Biochemist: The target is an HTH HARE-type domain-containing protein from Mucilaginibacter.

Target sequence: MTHEQVIATLKTIADTGKPAGISKEDLQSLRGYNLIAPAEDEKTKAPGFALTKKGRVMLKANSK

Starting antibody Fv, with each chain numbered sequentially: VH: EVQLVQSGAEVKKPGESLRISCKGSGYTFTDHFITWVRQMPGKGLEWMGRIFPGSGSTNYSPSFQGHVTISADKSISTAYLQWSSLKASDTAMYYCARLDLFTREVKEYWGQGTLVTVSS VL: DIQMTQSPSSLSASVGDRVTITCRASQSDDIVVNWYQQKPGKAPKLLIYADDTLLSGVPSRFSGSGSGTDFTLTISSLQPEDFATYYCQQNGLSPTSTFGQGTKVEIK

Modelled complex:
């Protein structure tokens, strides 16, 4: 993944809690780097992902 | 039940080729990285490289780049570690491992190891 | 390439002792560290994931901490089954990983 792809992916997960359109290889890489963690969507109770503290810091540092 | 089963011990001479295997079962083989780890006798763990069998994508430690080849055959759920020309310094235990990151609880699975002995 | 230096290389301790093992990364602020236990003749066992997350089934006497380049594994009260070799492993922005050289914990 490029840096831009990482940031776009983090934003999608932050906004939706879902890994939509993101490969399992890329999700595993983000998880291994501790940018995301498995989480349950509070509204729908569906399995998904949330940003970790590190993921939130990285997204914020790269937001416009 | 998730299992990683490795091929048996090998006794080889320097200059010979070798391919060892790691067969995954009890999970979707194409969905997880397989990592290879070397442990020389009496020494520590060394991260060699990984493969994502679904894409065939590989990443190697600089120490092993060009010295080994990592591959997979998804039709038989098997990953491979291969040398074209063994050295005595390749004598070691070789493990395959898989980390499950898609469950709430992180889990890791290791093969039983393959002992490779390279001597004249 | 990131090097991980563990300290100490070995230690002797008694049951009940507090044990502290450290790893230092050679550079980079954007890594996480996993901790492994290995007993003779066995495959390594993951204890702690991503600095401080304890795996299920691992006793609560194990804890991890650290950030930046300095990371620590602590065993609050050493038990007989804890005599083993411990390894740190870094993951980072690079798709590759590195183990530390290991710390052997022996009975005193």
């Amino acid at each position: 993944m490029t840096h831009e792809q990482v940031i776009a992916t983090l934003k999608t997960i932050a906004d939706t809690g879902k890994p939509a359109g993101i490969s399992k290889e890329d999700l595993q890489s983000l998880r291994g780097y501790n940018l995301i963690a498995p989480a349950e969507d509070e509204k729908t109770k569906a399995p998904g992902f949330a940003l970790t503290k590190k993921g939130r810091v990285m997204l914020k540092a790269n937001s416009k | 039940e998730v299992q990683l089963v490795q091929s048996g011990a090998e006794v080889k001479k320097p200059g010979e080729s070798l391919r060892i295997s790691c067969k995954g079962s009890g999970y979707t083989f194409t969905d997880h990285f397989i990592t290879w780890v070397r442990q020389m006798p009496g020494k520590g763990l060394e991260w060699m490289g990984r493969i994502f069998p679904g894409s065939g994508s590989t990443n190697y430690s600089p120490s092993f780049q060009g010295h080994v080849t990592i591959s997979a055959d998804k039709s038989i759920s098997t990953a491979y570690l291969q040398w074209s020309s063994l050295k005595a310094s390749d004598t070691a235990m070789y493990y395959c491992a898989r980390l499950d990151l898609f469950t709430r609880e992180v889990k890791e699975y290791w093969g039983q190891g393959t002992l490779v002995t390279v001597s004249s | 390439d990131i090097q991980m230096t563990q300290s100490p290389s070995s230690l002797s301790a008694s049951v009940g002792d507090r044990v502290t093992i450290t790893c230092r990364a050679s550079q980079s602020d954007d890594i996480v560290v996993n901790w492994y236990q290995q007993k003779p003749g066995k495959a390594p066992k993951l204890l702690i994931y991503a600095d401080d997350t304890l795996l299920s089934g691992v006793p609560s006497r194990f804890s991890g901490s650290g950030s930046g380049t300095d990371f620590t594994l602590t065993i609050s009260s050493l038990q007989p089954e804890d005599f083993a070799t411990y390894y740190c492993q870094q993951n980072g922005l690079s798709p590759t990983s590195t183990f530390g050289q290991g710390t052997k914990v022996e009975i005193k």

Structural biologist: All structures and binding changes here are computed predictions, with no measurement to confirm them.

Biochemist: Would H:Phe33Leu/H:Phe102Trp/H:Arg104Asn, all in the heavy chain, hurt the binder's grip on the target?

Structural biologist: Yes, it is predicted to weaken binding. With target residues left unprefixed, H:Phe33 in CDR-H1 originally rests against Glu25 and Gln28. In CDR-H3, H:Phe102 meets Leu27, Gln28 and Phe49, while H:Arg104 only grazes the surface. Resizing both aromatics may spoil the fit, but the variant has no reliable pose to inspect.

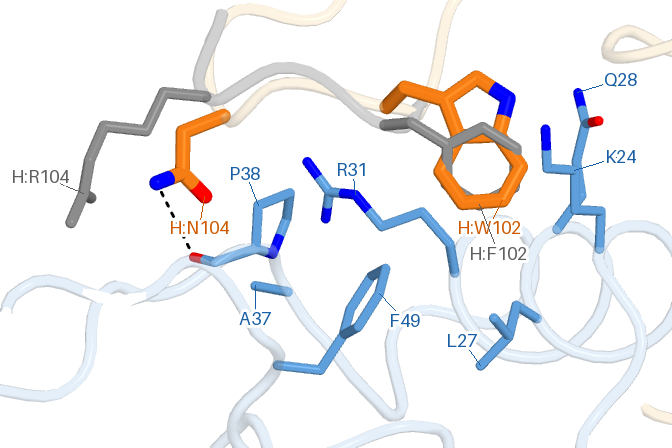
H:Phe102Trp and H:Arg104Asn near Leu27, Gln28, Pro38 and Phe49, with old side chains gray, new ones orange and target residues blue. Here and below, any dashes link polar atoms that lie close in one sampled model; some don't hold up in repeat predictions, and the text doesn't count them.

Biochemist: True or false: H:Phe52Ile/H:Ser55Leu/L:Leu93Val makes it a weaker binder.

Structural biologist: True, far weaker in the prediction. In CDR-H2, H:Phe52 covers Lys24 and Glu25, and H:Ser55 hydrogen-bonds to Glu25. In the light chain's CDR-L3, L:Leu93 touches Tyr33. The variant's placement is uncertain, though leucine cannot supply serine's hydroxyl to that glutamate.

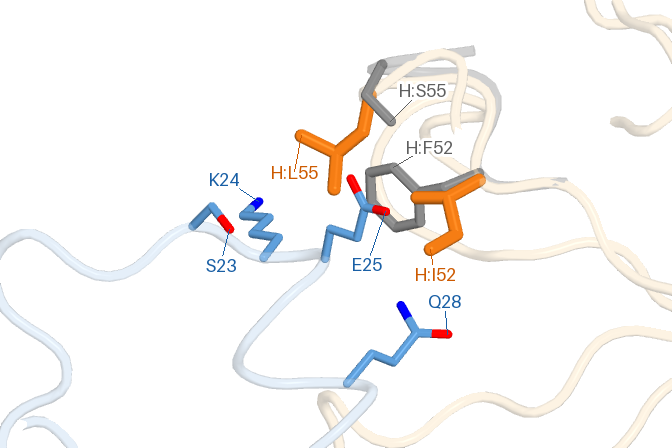
H:Phe52Ile and H:Ser55Leu near Lys24 and Glu25, overlaid on the earlier design's pose.

Biochemist: How does H:Ser57His/H:Leu99His/L:Leu93Phe alter recognition of the target?

Structural biologist: Predicted recognition is about unchanged. H:His57 preserves serine's hydrogen bond to Glu25, and H:99 remains peripheral. L:Phe93 reaches beyond Tyr33 to the hydrophobic Val6, Leu35 and Met58, but L:Asp30 trades its Tyr33 contacts for a backbone hydrogen bond to Lys54. Gains and losses may cancel, and the starting design stays.

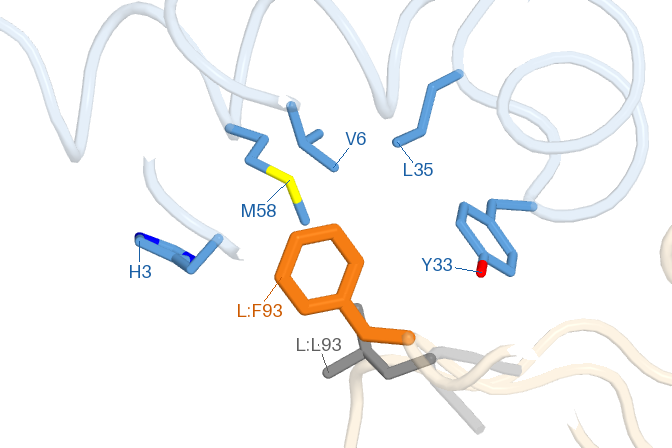
L:Leu93Phe among Val6, Tyr33, Leu35 and Met58.

Biochemist: Would H:Phe33Tyr/H:Arg104Lys/L:Val32Ile outcompete the starting design?

Structural biologist: No, it would be expected to lose. These conservative mutations add a hydroxyl near Glu25 and Gln28, keep a peripheral positive charge, and enlarge a CDR-L1 residue touching Tyr33. Crowding is possible, but without a dependable pose the cause stays open.

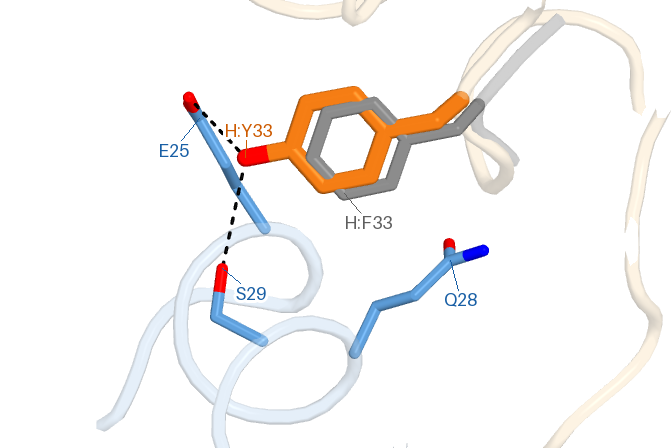
H:Phe33Tyr beside Glu25, Gln28 and Ser29.

Biochemist: Following H:Ser57Arg/L:Asp30Gln, how does binding compare?

Structural biologist: It is predicted to be better. Where serine offered a hydrogen bond, H:Arg57 lies along Glu25 and forms a salt bridge. L:Gln30 keeps the backbone hydrogen bond to Tyr33 and replaces aspartate's packing there with another hydrogen bond. Either charge pairing or the neutral amide could help. This becomes the best design so far, and both mutations carry forward.

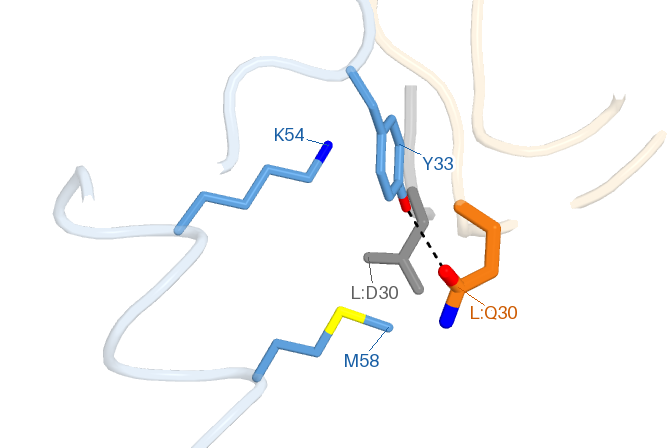
L:Asp30Gln near Tyr33, Lys54 and Met58.

Biochemist: Does H:Phe52His/H:Arg57Lys/H:Phe102Ser bind less well than that design?

Structural biologist: Yes, far less well, as modelled. H:His52 loses Lys24, and H:Lys57 touches Glu25 without the salt bridge. H:Ser102 merely brushes Pro38, whereas phenylalanine covered Lys24, Leu27, Gln28 and Phe49. Losing so much nonpolar contact probably outweighs a new backbone hydrogen bond from H:Thr103 to Arg31.

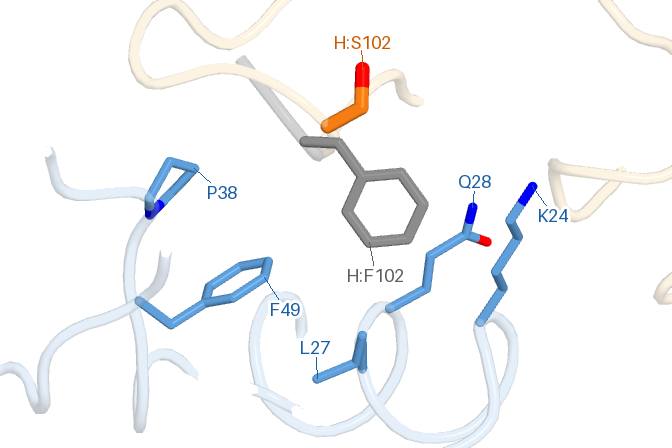
H:Phe102Ser with Lys24, Leu27, Gln28, Pro38 and Phe49.

Biochemist: Would H:Ser55Arg/H:Thr103Tyr/L:Gln30Trp loosen the grip?

Structural biologist: Yes, the prediction is weaker binding. H:Arg55 gains a Glu25 salt bridge and a Ser23 hydrogen bond, and H:Tyr103 bonds to Arg31 through the backbone. However, L:Trp30 abandons the Tyr33 hydrogen bonds to lean on Lys54, H:Phe33 loses its backbone bond to Gln28, and H:Phe102 leaves Leu27. The new polar contacts apparently cannot compensate.

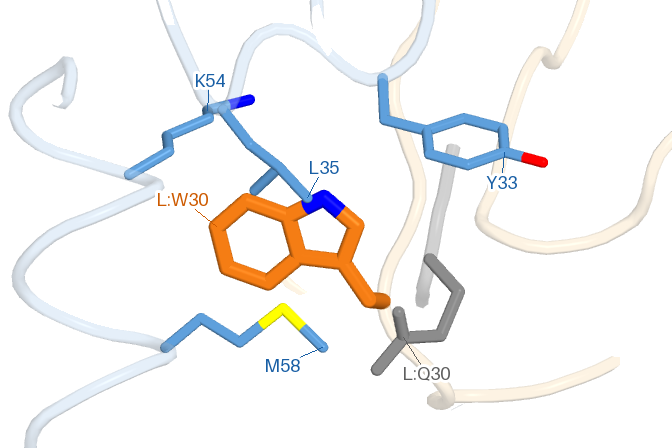
L:Gln30Trp near Tyr33, Leu35 and Lys54.

Biochemist: True or false: H:Phe52Ile/H:Leu101Arg weakens binding.

Structural biologist: True, by the prediction. H:Ile52 retains Glu25 but loses Lys24, and neighbouring H:Ser55 no longer bonds to Glu25. In CDR-H3, H:Leu101 packed against Gln28 and Arg31. Arginine exchanges the Gln28 packing for a backbone hydrogen bond, and its positive charge may be unwelcome beside Arg31.

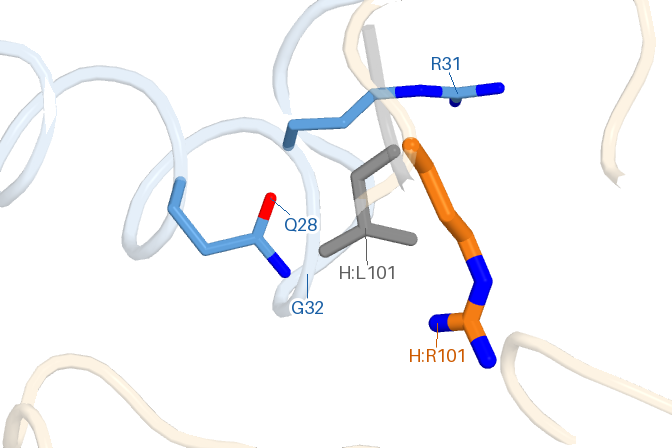
H:Leu101Arg beside Gln28, Arg31 and Gly32.

Biochemist: What does H:His32Asp/L:Val32Met do to recognition?

Structural biologist: Predicted recognition worsens. H:Asp32 hydrogen-bonds to Gln28, which histidine hardly reached, but adjacent H:Phe33 loses its Glu25 packing and its backbone bond to Gln28. L:Met32 only skims Tyr33, where valine sat firmly, suggesting that a compact side chain fits better.

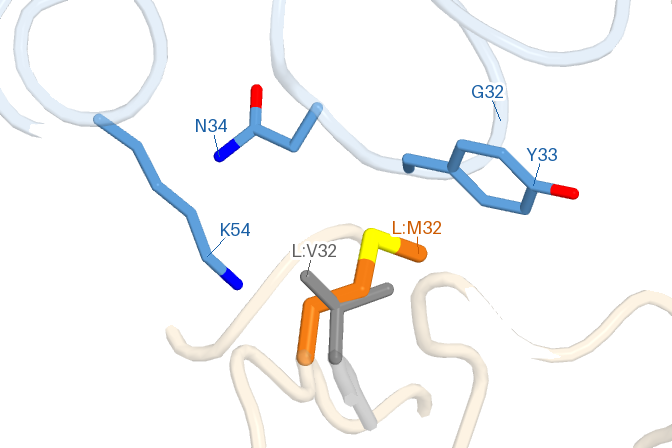
L:Val32Met near Gly32, Tyr33 and Asn34.

Biochemist: Would H:Ser55Phe/H:Leu101Ile outcompete the best design so far?

Structural biologist: No, it is expected to lose badly. H:Phe55 contacts Ser23 and Glu25 but gives up the hydrogen bond to the glutamate. H:Ile101 reaches Leu27 yet loses the backbone bond to Arg31, while H:Phe102 comes away from Leu27 and Gln28. Branching close to the backbone may unsettle this loop.

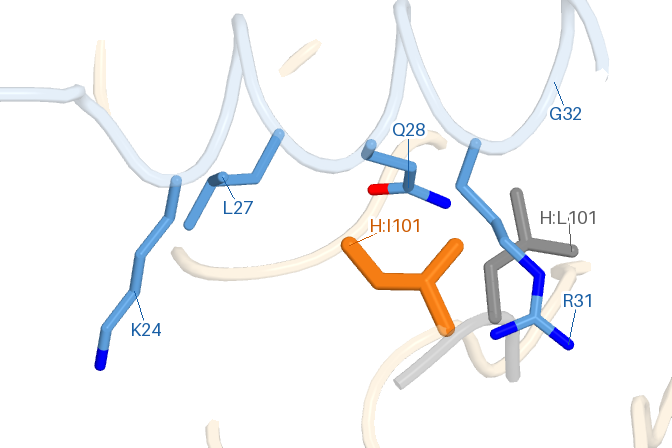
H:Leu101Ile near Leu27, Gln28 and Arg31.

Biochemist: After H:Phe52Leu/H:Ser55Gly/H:Leu101Phe, where does binding stand?

Structural biologist: Far below the best design so far, computationally. The mutations remove the ring over Lys24 and Glu25, delete a hydroxyl that bonds to Glu25, and add bulk beside Gln28 and Arg31. No trustworthy pose emerges to show which matters most.

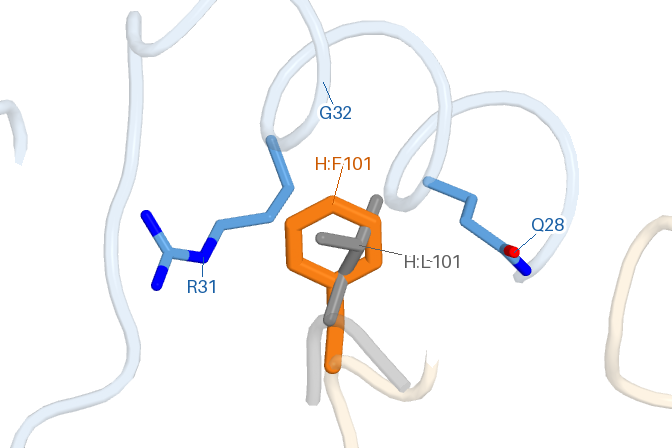
H:Leu101Phe near Gln28, Arg31 and Gly32, overlaid on the earlier design's pose.

Biochemist: Does H:Asp31Gly/H:Phe33Met bind less well than the best design so far?

Structural biologist: Yes, predicted binding is much poorer. H:Asp31 packed against Lys24 and formed a salt bridge with it, and glycine can do neither. H:Met33 holds Gln28 but loses Glu25. Together they probably loosen CDR-H1's hold on this target helix.

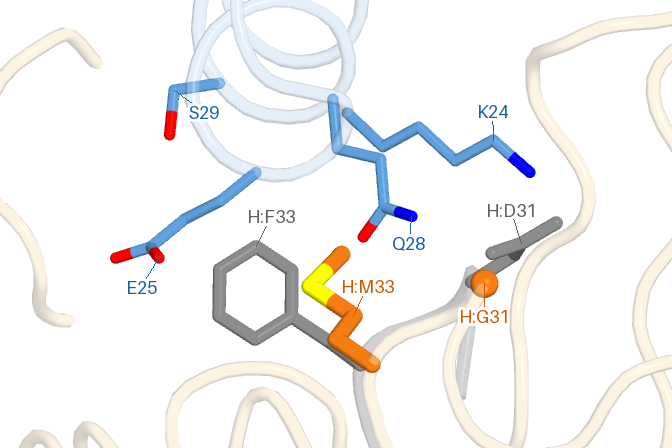
H:Asp31Gly and H:Phe33Met beside Lys24, Glu25 and Gln28.

Biochemist: Would H:Phe102Leu/H:Arg104Pro/L:Pro95Ser hurt the grip?

Structural biologist: No, it is predicted to improve it. H:Leu102 keeps Lys24 and Gln28 while releasing Leu27 and Phe49. Replacing a barely engaged arginine, H:Pro104 settles against Pro38 and makes a backbone hydrogen bond to Arg31, as does H:Thr103. L:Ser95 hydrogen-bonds to Tyr33, where proline had no steady contact, and H:His32 now bonds to Gln28, although H:Phe33 loses its own bond there. Proline may stiffen CDR-H3 usefully, but credit cannot be divided. All three mutations join the best design so far.

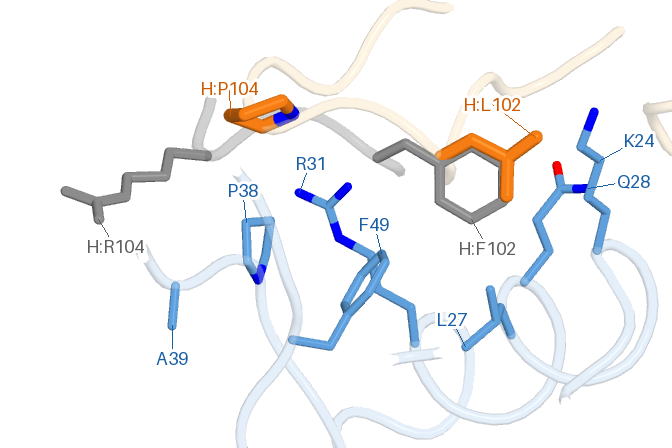
H:Phe102Leu and H:Arg104Pro near Lys24, Gln28, Arg31 and Pro38.

Biochemist: True or false: H:Phe33Asn/H:Phe52Tyr/H:Leu101His makes this new design a weaker binder.

Structural biologist: True, and the predicted drop is large. H:Asn33 loses Glu25, H:Tyr52 shifts from Lys24 to Gln28, and H:His101 loses Gln28. The hydrogen bonds from H:His32 and H:Thr103 also disappear. These positions may need nonpolar side chains even though the surface they cover is polar.

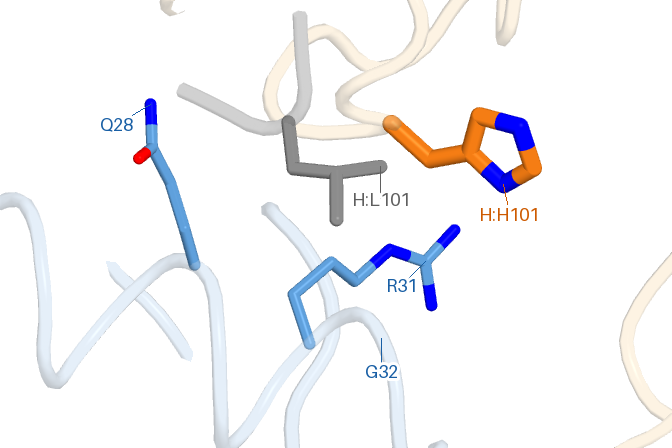
H:Leu101His beside Gln28, Arg31 and Gly32.

Biochemist: How does H:Arg57Lys/H:Leu101Met/L:Ile31Ser affect recognition?

Structural biologist: It barely shifts in the prediction. H:Lys57 loses the Glu25 salt bridge, so that bridge seems dispensable here. Flexible H:Met101 keeps Arg31 and trades Gln28 for Gly32. L:Ser31 loses isoleucine's backbone bond to Lys54, but L:Gln30 makes one instead. These mutations are not carried forward.

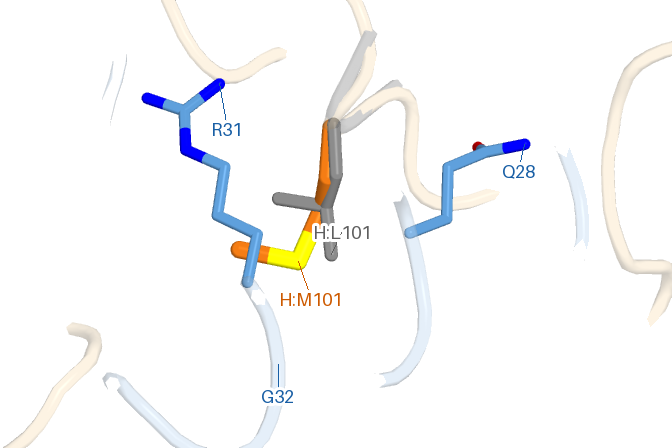
H:Leu101Met beside Gln28, Arg31 and Gly32.

Biochemist: Would H:Asp31Phe/H:Leu101Phe/L:Leu93Val outcompete the best design so far?

Structural biologist: No, it is predicted to fall behind. H:Phe31 still touches Lys24 but cannot pair with its charge, and the shorter L:Val93 keeps Tyr33 but loses Met58. H:Phe101 extends to Gly32, while the framework residue L:Tyr49 loses its hydrogen bond to Arg31's backbone. Any of these losses could contribute.

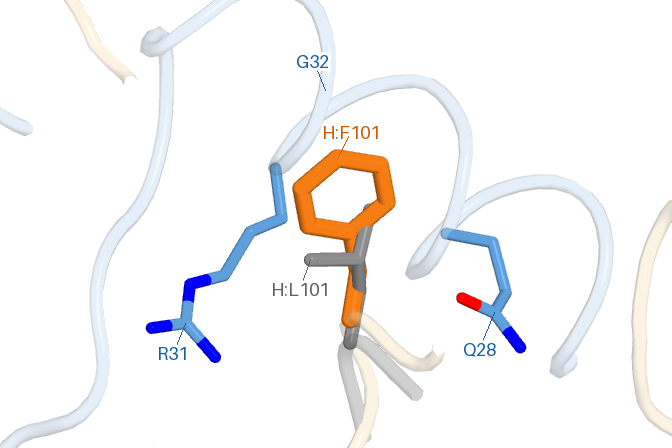
H:Leu101Phe against Gln28, Arg31 and Gly32.

Biochemist: Following H:Phe33Tyr/H:Leu101Tyr, how does the binder compare?

Structural biologist: Its modelled binding is worse. H:Tyr33 adds hydrogen bonds to Glu25 and Ser29, and H:Tyr101 reaches Gly32. Yet H:Pro104 leaves Pro38, and L:Tyr49 loses its bond to Arg31. The larger side chains may disturb their neighbours, though that bond also went with H:Met101 at no net cost.

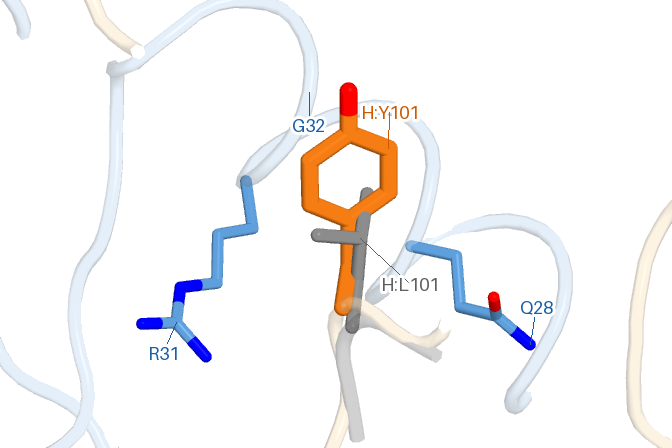
H:Leu101Tyr against Gln28, Arg31 and Gly32.

Biochemist: Which design is best overall?

Structural biologist: The one carrying H:Ser57Arg/H:Phe102Leu/H:Arg104Pro/L:Asp30Gln/L:Pro95Ser. It is predicted to bind far better than the starting design, with moderate confidence in the modelled interface.

Final sequence: VH: EVQLVQSGAEVKKPGESLRISCKGSGYTFTDHFITWVRQMPGKGLEWMGRIFPGSGRTNYSPSFQGHVTISADKSISTAYLQWSSLKASDTAMYYCARLDLLTPEVKEYWGQGTLVTVSS VL: DIQMTQSPSSLSASVGDRVTITCRASQSDQIVVNWYQQKPGKAPKLLIYADDTLLSGVPSRFSGSGSGTDFTLTISSLQPEDFATYYCQQNGLSSTSTFGQGTKVEIK

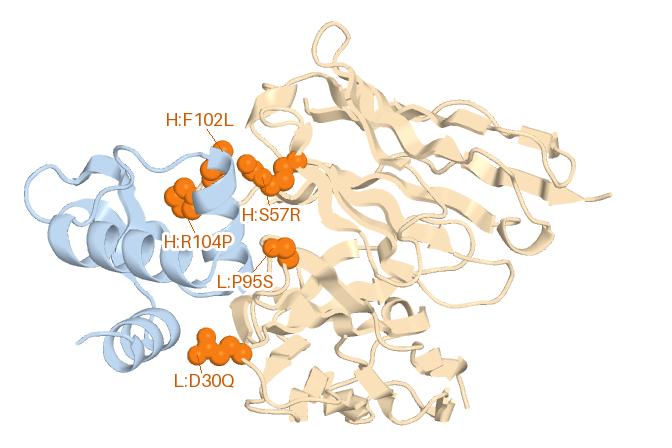
The final complex, with the target pale blue, the binder pale orange and side chains that differ from the start as orange spheres.

Biochemist: What does this target want from a binder?

Structural biologist: The predictions favor a close fit along the helical stretch from Lys24 to Tyr33. Around Lys24, Glu25 and Gln28, they favor an acid at H:31, phenylalanines at H:33 and H:52, and a small hydroxyl at H:55. Arginine suits H:57, though it appears replaceable.

In CDR-H3, they favor leucine or perhaps methionine at H:101, leucine at H:102 and proline at H:104, with backbone hydrogen bonds to Arg31. Around the target's Tyr33, they favor compact valine at L:32, leucine or possibly phenylalanine at L:93, and serine at L:95. Glutamine at L:30 came with a gain but has no steady contact in the final model.

They argue against replacing the two heavy-chain phenylalanines, losing the acid facing Lys24, adding bulk at H:55, or putting a ring, a positive charge or isoleucine at H:101. Extra contacts often bring no predicted gain when existing ones are lost. Every step combines mutations, so each single-position preference remains an inference.